# Reading a nanobody's grip on a rice dirigent protein

At the heart of this site sits a phenylalanine on a target loop, and parts of all three binding loops of the nanobody gather around it. The target is a dirigent protein from Oryza, the rice genus; the stretch shown may be one domain of it. The binder is a nanobody of 124 residues.

Target: MAYYAIAPLMCVLPLIQNELCMHLFLHQAWGGPTKNQYAVVIPPDSPNGFGGTAANDWVITDGLDASRSNTVGRGQGFTINNSLSKFSFYTSFNLVFENGRFNGSTLQITGVLPQSANGEWSITGGTGELALARGIAKFKAVQMSSLSNVYELTLHAYYSPMDSCGNPVATCGESWKVGTTQDGITV

Starting binder: QVQLQQSGGGLVQAGGSLRLSCAASGRTSSSYLMGWFRQAPGKEREFVGGIDLRFDQKTYADSVRGRFTISRDDAKATVYLQMNSLKPEDTAVYYCATPRLPSDIPDPSSYDIWGQGTQVTVSS

That central residue is the target's F87. In the starting design it meets L33 from CDR1, D52, Q57 and T59 from CDR2, and I105 from CDR3. Close by on the target are a second phenylalanine, F89, and the loop residues W30 and Q115.

Structures and outcomes here are computed, not measured, and nobody knows whether any of these designs binds in reality. Each mutant is compared with the current lead. If it is predicted to do better, its swaps are kept and it becomes the lead; otherwise they are dropped. Try guessing each answer before reading the solution.

## The F55 patch and the W30 edge

Problem: Choose one label for S31N/F55V/D104P, with one swap in each of CDR1, CDR2 and CDR3: beneficial, detrimental or neutral.

Solution: Detrimental, with a large predicted loss, so the starting design remains the current lead. There, F55 lies against the target's Q37, A54, T79, F89 and L113, while S31 only grazes M144 and D104 only grazes K86. The mutant gives no reliable modelled pose, so its new contacts can't be read. Valine is smaller than phenylalanine and probably covers less of the patch around F89, but three swaps arrive together and the loss can't be pinned on one.

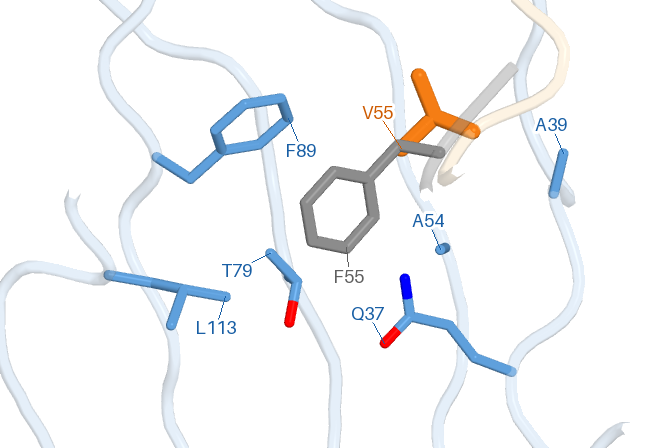
Close-up of F55V, old side chain gray and new one orange, with the target's Q37, A39, A54, T79, F89 and L113 in blue. Only one of the repeated predictions is pictured each time, with dashes for its possible hydrogen bonds; the discussion ignores those that don't recur across predictions.

Problem: Does S30Y/R54E/P102Y, again one swap per loop from CDR1 to CDR3, reduce binding to the target?

Solution: Yes, it reduces it, and the predicted drop is large. The lead is unchanged. In it, S30 lightly touches the target's M144, S145 and S146, R54 rests on W30 while its backbone hydrogen-bonds Q37, and P102 sits against Q115 and S116. Once more the mutant has no dependable pose to compare. Two tyrosines are much bulkier than the serine and proline they replace, so crowding is one possible cause, though the trio can't be separated.

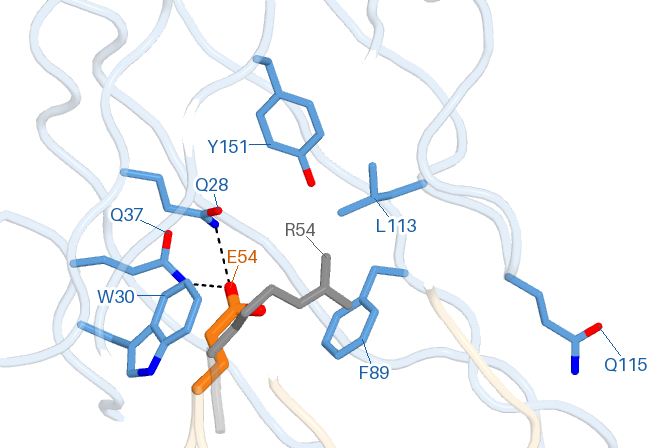
Close-up of R54E, with the target's Q28, W30, Q37, F89, L113, Q115 and Y151.

## The middle of CDR2, over F87 and F89

Problem: Summarise the binding consequence of the Q57E variant, a single swap in CDR2, for the target.

Solution: Reduced binding, according to the prediction, and the lead stays put. Q57 touches the target's G52, F87 and F89. E57 keeps both phenylalanines but exchanges G52 for N81. Further away, Y32 picks up N149, while the binder's R65 loses its salt bridge with the target's D45. A likely reason is that a negative charge is less at home beside two phenylalanines than a neutral side chain.

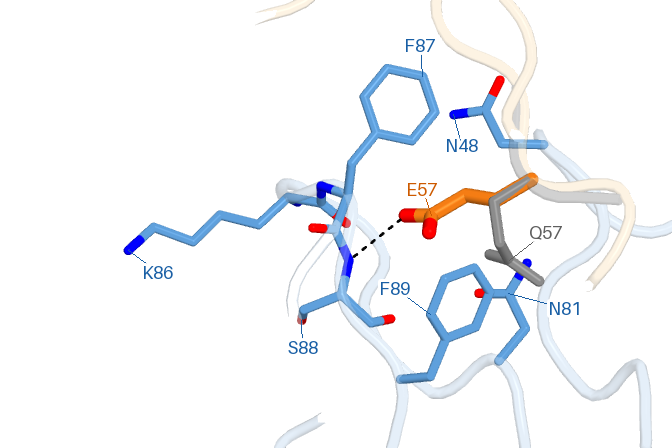
Close-up of Q57E, the old binder laid onto the new pose, with the target's N48, N81, K86, F87, S88 and F89.

Problem: What's the binding verdict on D52H, also in CDR2?

Solution: Unfavorable: weaker predicted binding, and no change of lead. H52 touches the same two target residues as D52 did, F87 and F89. Around it, T28 gains S145, S30 gains M144 and R54 hydrogen-bonds Q28, while the side chain of Y32 gives up its hydrogen bond to the backbone of Q115. With more contacts gained than lost, this list doesn't explain the result.

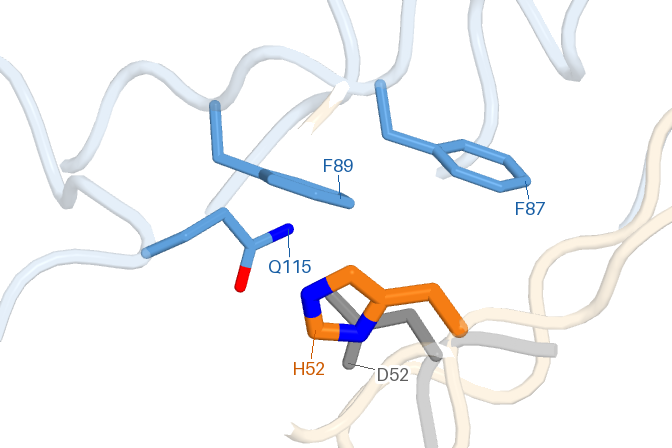
Close-up of D52H, with the target's F87, F89 and Q115.

Problem: Can S30E/L33I/Q57V, two swaps in CDR1 and one in CDR2, be regarded as beneficial for engagement of the target?

Solution: Yes, it is beneficial in the prediction, and all three swaps carry forward in a new current lead. E30 still only brushes M144. I33 keeps F87 but leaves Q115. V57 holds F87 and F89, and reaches G49 and N81 in place of G52. S103 now hydrogen-bonds Q115 through both backbone and side chain. The gain comes even though R65 loses its salt bridge with D45 and T59 its hydrogen bond to the backbone of N48. Valine's water-shy side chain probably suits the phenylalanines better than glutamine's polar one, but the credit belongs to the trio.

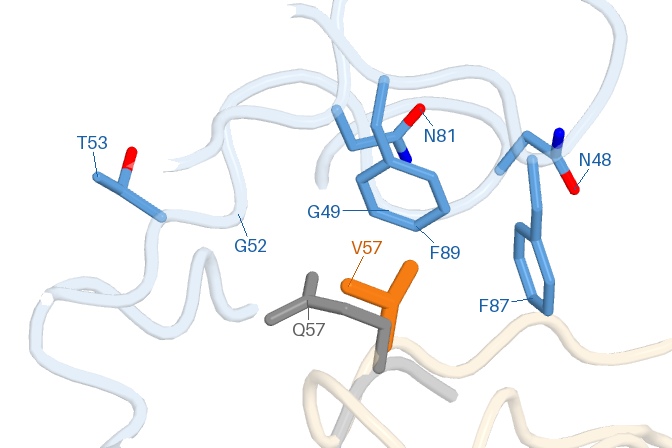
Close-up of Q57V, with the target's N48, G49, G52, T53, N81, F87 and F89.

## From W30 across to N81

Problem: Choose one label for Y32N/R54Q/S103G, which touches CDR1, CDR2 and CDR3 in turn: beneficial, detrimental or neutral.

Solution: Detrimental, by prediction; the lead holds. Y32 contacts M144 and hydrogen-bonds the backbone of Q115, whereas N32 turns to W30 and hydrogen-bonds N149. Q54 keeps the W30 contact and the backbone hydrogen bond to Q37, and adds one to Q28. G103 merely grazes Q115, where S103 had two hydrogen bonds. Glycine has no side chain to offer Q115, which may matter, but the three swaps can't be told apart. The R65 salt bridge returns without rescuing the mutant.

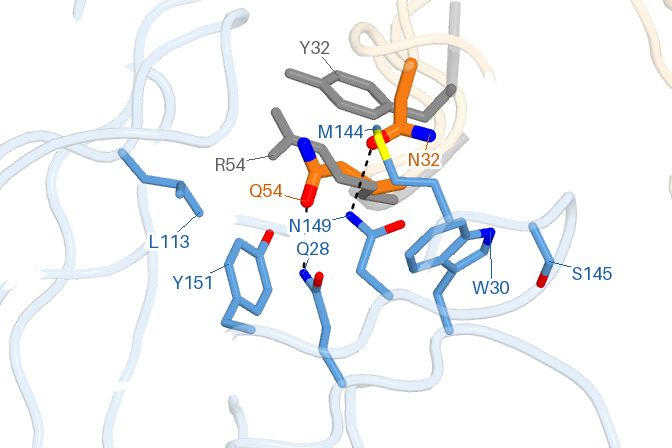
Close-up of R54Q and Y32N, with the target's Q28, W30, L113, M144, S145, N149 and Y151.

Problem: Does E30G/V57D/K58T, one swap in CDR1 and two in CDR2, reduce binding to the target?

Solution: Yes, it reduces it, and by a large predicted margin, so the lead stands. G30 makes only faint contact, as E30 did. D57 gains a hydrogen bond to N81 and keeps F87 and F89, but drops G49. T58 pairs backbone to backbone with G49. Elsewhere, I33 loses F87 and S103 loses both hydrogen bonds to Q115. The charge at 57 again sits beside phenylalanines, a plausible handicap, though two other swaps share the blame.

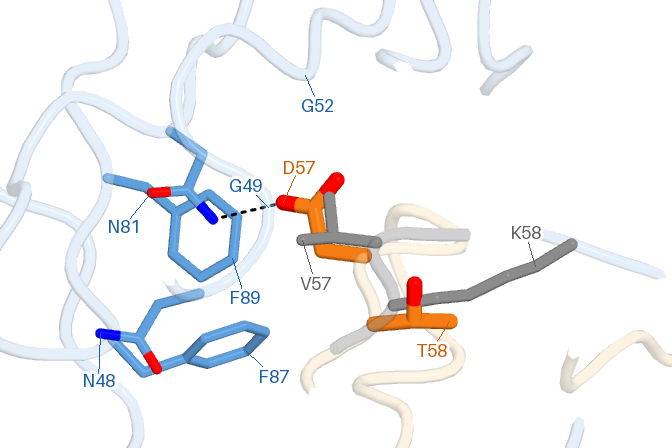
Close-up of V57D and K58T, with the target's N48, G49, G52, N81, F87 and F89.

## Behind and beside the CDR2 contacts

Problem: Summarise the binding consequence of the I51L variant, a single CDR2 swap, for the target.

Solution: Reduced binding is predicted, and the lead is kept. I51 barely reaches F87, and L51 has no lasting target contact at all. The losses lie elsewhere: Y32 and S103 each give up a hydrogen bond to Q115, and V57 leaves N81. The R65 salt bridge with D45 reappears. Leucine and isoleucine are equal in size and differ only in branching, so the effect is probably indirect.

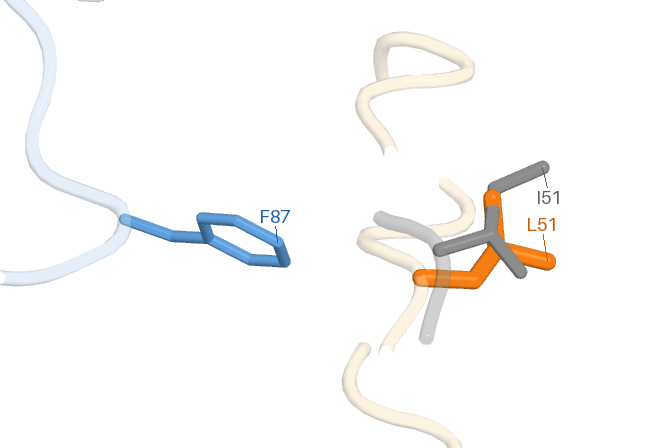
Close-up of I51L, with the target's F87.

Problem: What's the binding verdict on T28H/G50L/F55S, with one swap in CDR1 and two in CDR2?

Solution: Unfavorable: much weaker predicted binding, and the lead survives. F55 covers Q37, A54, T79, F89 and L113, while T28 and G50 only skim M144 and F87. No trustworthy pose emerges for the mutant. Serine is small and polar, so it probably can't replace the broad contact of phenylalanine. That agrees with the F55V mutant, but both swaps came in company.

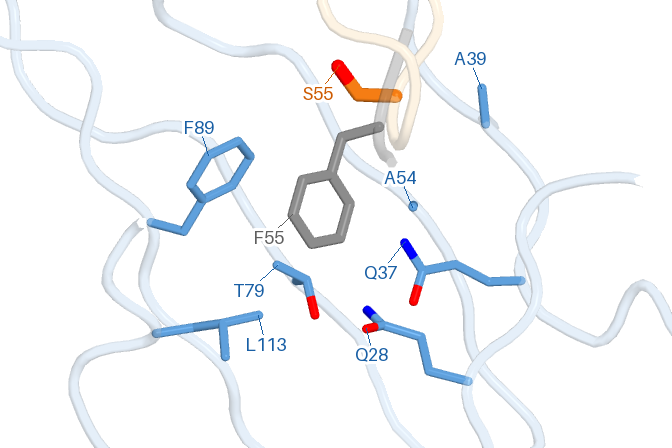
Close-up of F55S, with the target's Q28, Q37, A39, A54, T79, F89 and L113.

## The Q115 and M144 side

Problem: Can S29L/Y32Q/L101Y, two swaps in CDR1 and one in CDR3, be regarded as beneficial for engagement of the target?

Solution: No, it is detrimental, with a large predicted loss; the lead is untouched. L29 makes the same slight contacts as S29. Q32 behaves as N32 did, leaving M144 and the backbone of Q115 for W30 and N149. Y101 gains A117, where L101 only skimmed Q115, yet S103 loses both hydrogen bonds to Q115. Glutamine lacks tyrosine's aromatic ring, which may cost contact here, but the swaps are not separated.

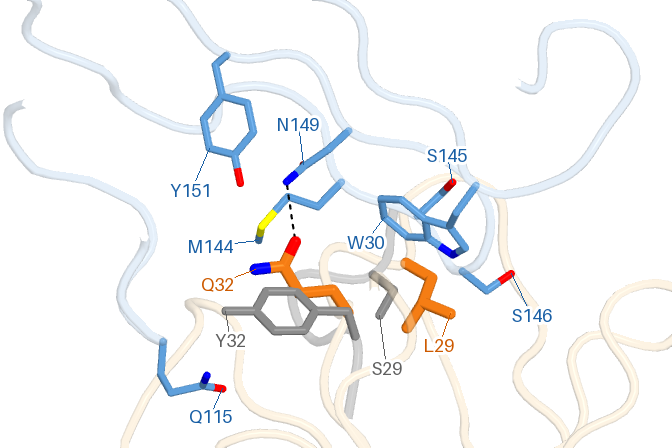
Close-up of Y32Q and S29L, with the target's W30, Q115, M144, S145, S146, N149 and Y151.

## Position 57 and its neighbours

Problem: Choose one label for E30S/I33V/V57F, two swaps in CDR1 and one in CDR2: beneficial, detrimental or neutral.

Solution: Detrimental in the prediction, so nothing carries forward. S30 remains a light toucher. V33 keeps F87 and adds Q115. F57 gains G52 and T53 and holds N81 and F89, but loses G49 and F87. Y32 trades its hydrogen bond to the backbone of Q115 for one to N149. Phenylalanine is far larger than valine and may be too bulky for this spot, although its partners could contribute.

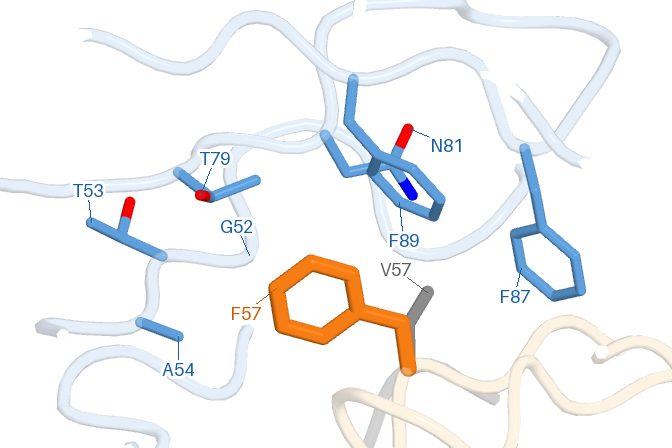
Close-up of V57F, with the target's G52, T53, A54, T79, N81, F87 and F89.

Problem: Does E30V/V57N/S103T, one swap in each loop, reduce binding to the target?

Solution: Yes, it reduces it, by prediction, and the lead remains. V30 settles against S145 and S146, a gain over E30. N57 keeps only F87, losing G49, N81 and F89. T103 retains the backbone hydrogen bond to Q115 but not the side chain's. I33 also leaves F87. Asparagine is polar and probably suits the phenylalanines less than valine does, but the mutant can't prove it alone.

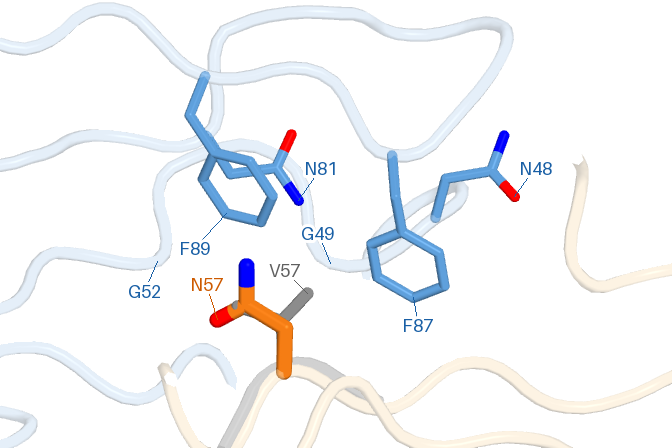
Close-up of V57N, with the target's N48, G49, G52, N81, F87 and F89.

Problem: Summarise the binding consequence of the I33V/V57Y/P102L variant, with one swap per loop, for the target.

Solution: Reduced binding, as modelled, and the lead is retained. The whole pose shifts. V33 stays on F87, and L102 presses on Q115 where P102 only grazed it. Y57 keeps G49 and finds P43, but leaves N81, F87 and F89. Y32 loses its hydrogen bond to Q115, and the backbone of R54 loses Q37. Tyrosine's bulk may be a poor match at 57, as phenylalanine's may be, but this too is a bundle.

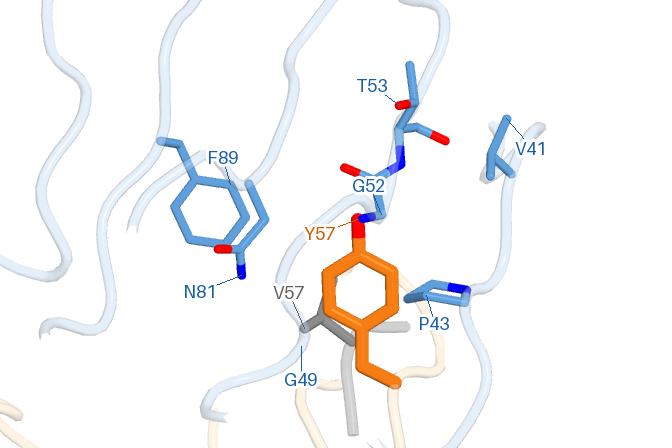
Close-up of V57Y, with the target's V41, P43, G49, G52, T53, N81 and F89.

## CDR3 against F87 and A117

Problem: What's the binding verdict on I105T, a lone swap in CDR3?

Solution: Unfavorable: weaker predicted binding, with no new lead. T105 still touches F87, as I105 does. P102 gains Q115, while S103 loses one of its hydrogen bonds there. Threonine is more polar than isoleucine, so it is probably a less comfortable neighbour for F87. Here the swap stands alone, so the predicted loss is its own.

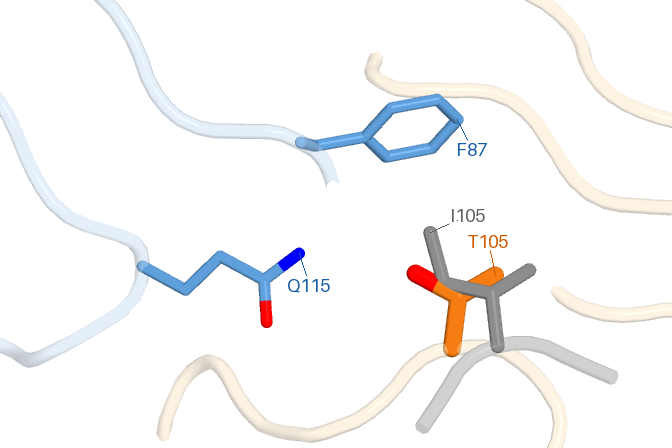
Close-up of I105T, with the target's F87 and Q115.

Problem: Can L101Y, now by itself in CDR3, be regarded as beneficial for engagement of the target?

Solution: No, it is detrimental in the prediction, and the lead stays. L101 only brushes Q115, and Y101 makes no steady contact. S103 again loses both hydrogen bonds to Q115, while P102 gains Q115 and R54 hydrogen-bonds Y151. The larger tyrosine may disturb the loop around it. This shows that L101Y is predicted to hurt alone, though less severely than the earlier bundle containing it.

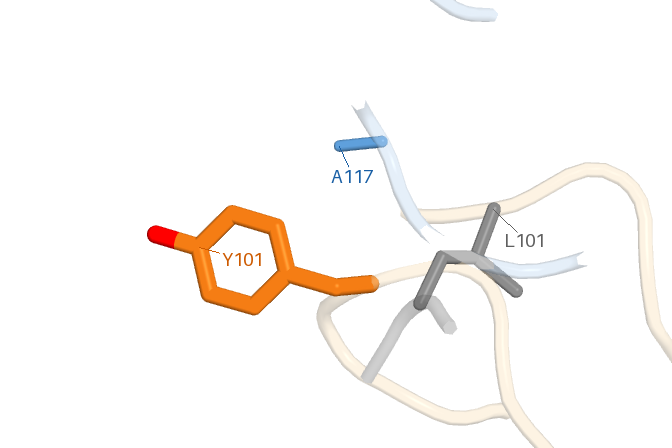
Close-up of L101Y, the old binder laid onto the new pose, with the target's A117.

## The W30 end of CDR2

Problem: Choose one label for R54A, a single swap in CDR2: beneficial, detrimental or neutral.

Solution: Beneficial, in the prediction, and A54 carries forward in a new current lead. A54 still touches W30, but its backbone no longer hydrogen-bonds Q37. The pose shifts: E30 and Y32 both reach S146, and Y32 also meets F87. In exchange, Y32 loses its hydrogen bond to the backbone of Q115, D52 loses F89 and F55 loses Q37. Alanine is small and uncharged, so removing the long arginine probably lets the binder settle differently here.

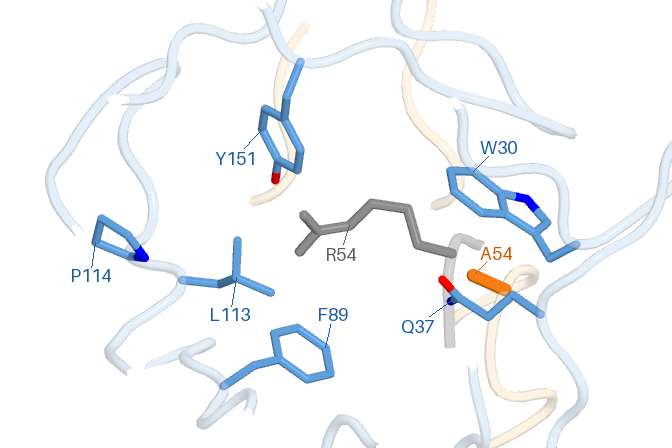
Close-up of R54A, with the target's W30, Q37, F89, L113, P114 and Y151.

## The overall best and what this target wants

The overall best is this last lead, which combines S30E, L33I, R54A and Q57V. It is predicted to be far better than the starting design.

Final binder: QVQLQQSGGGLVQAGGSLRLSCAASGRTSESYIMGWFRQAPGKEREFVGGIDLAFDVKTYADSVRGRFTISRDDAKATVYLQMNSLKPEDTAVYYCATPRLPSDIPDPSSYDIWGQGTQVTVSS

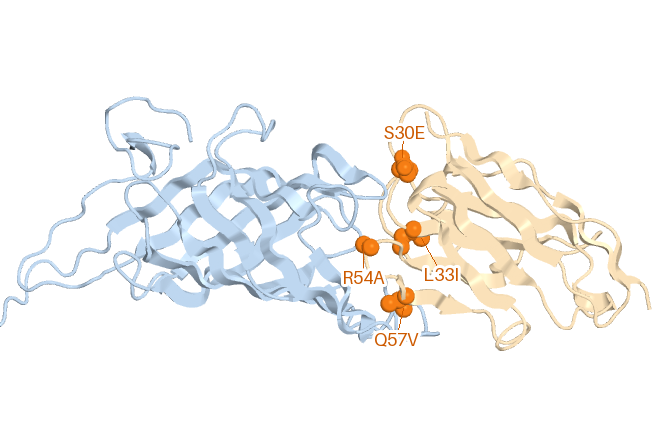
The whole final complex, target pale blue and binder pale orange, with the side chains that differ from the start as orange spheres.

The predictions favor a water-shy core around F87. I33 and I105 both touch it in the final model, and I105T loses on its own. F55 covers F89 and its neighbours; a large aromatic looks worth keeping there, since both mutants with a smaller residue fare far worse, though never as single swaps.

At position 57, compact, uncharged valine is favored. Glutamate loses alone, while aspartate, asparagine, phenylalanine and tyrosine lose only in bundles. In the final pose V57 rests on P43 and G49 instead of the phenylalanines, so its role depends on the pose. At 54, small alanine beside W30 beats arginine in a clean comparison.

Y32 spans W30, F87, M144 and S146, and the predictions favor keeping its ring, with the caution that N and Q were tried only in company. E30 hydrogen-bonds S146, but its own share of the gain is unresolved. D52, I51 and L101 are best left alone, as each single swap there is predicted to hurt.

Polar contacts frame the core. T59 hydrogen-bonds the backbone of S46, N48 and G49, D104 reaches N48 and Q115, and R65 pairs its positive charge with D45. That salt bridge also appears in several losing mutants, so it looks helpful at most, not sufficient. What to avoid, on these predictions, is charge at 57, bulk at 57 or 101, and any shrinking of F55.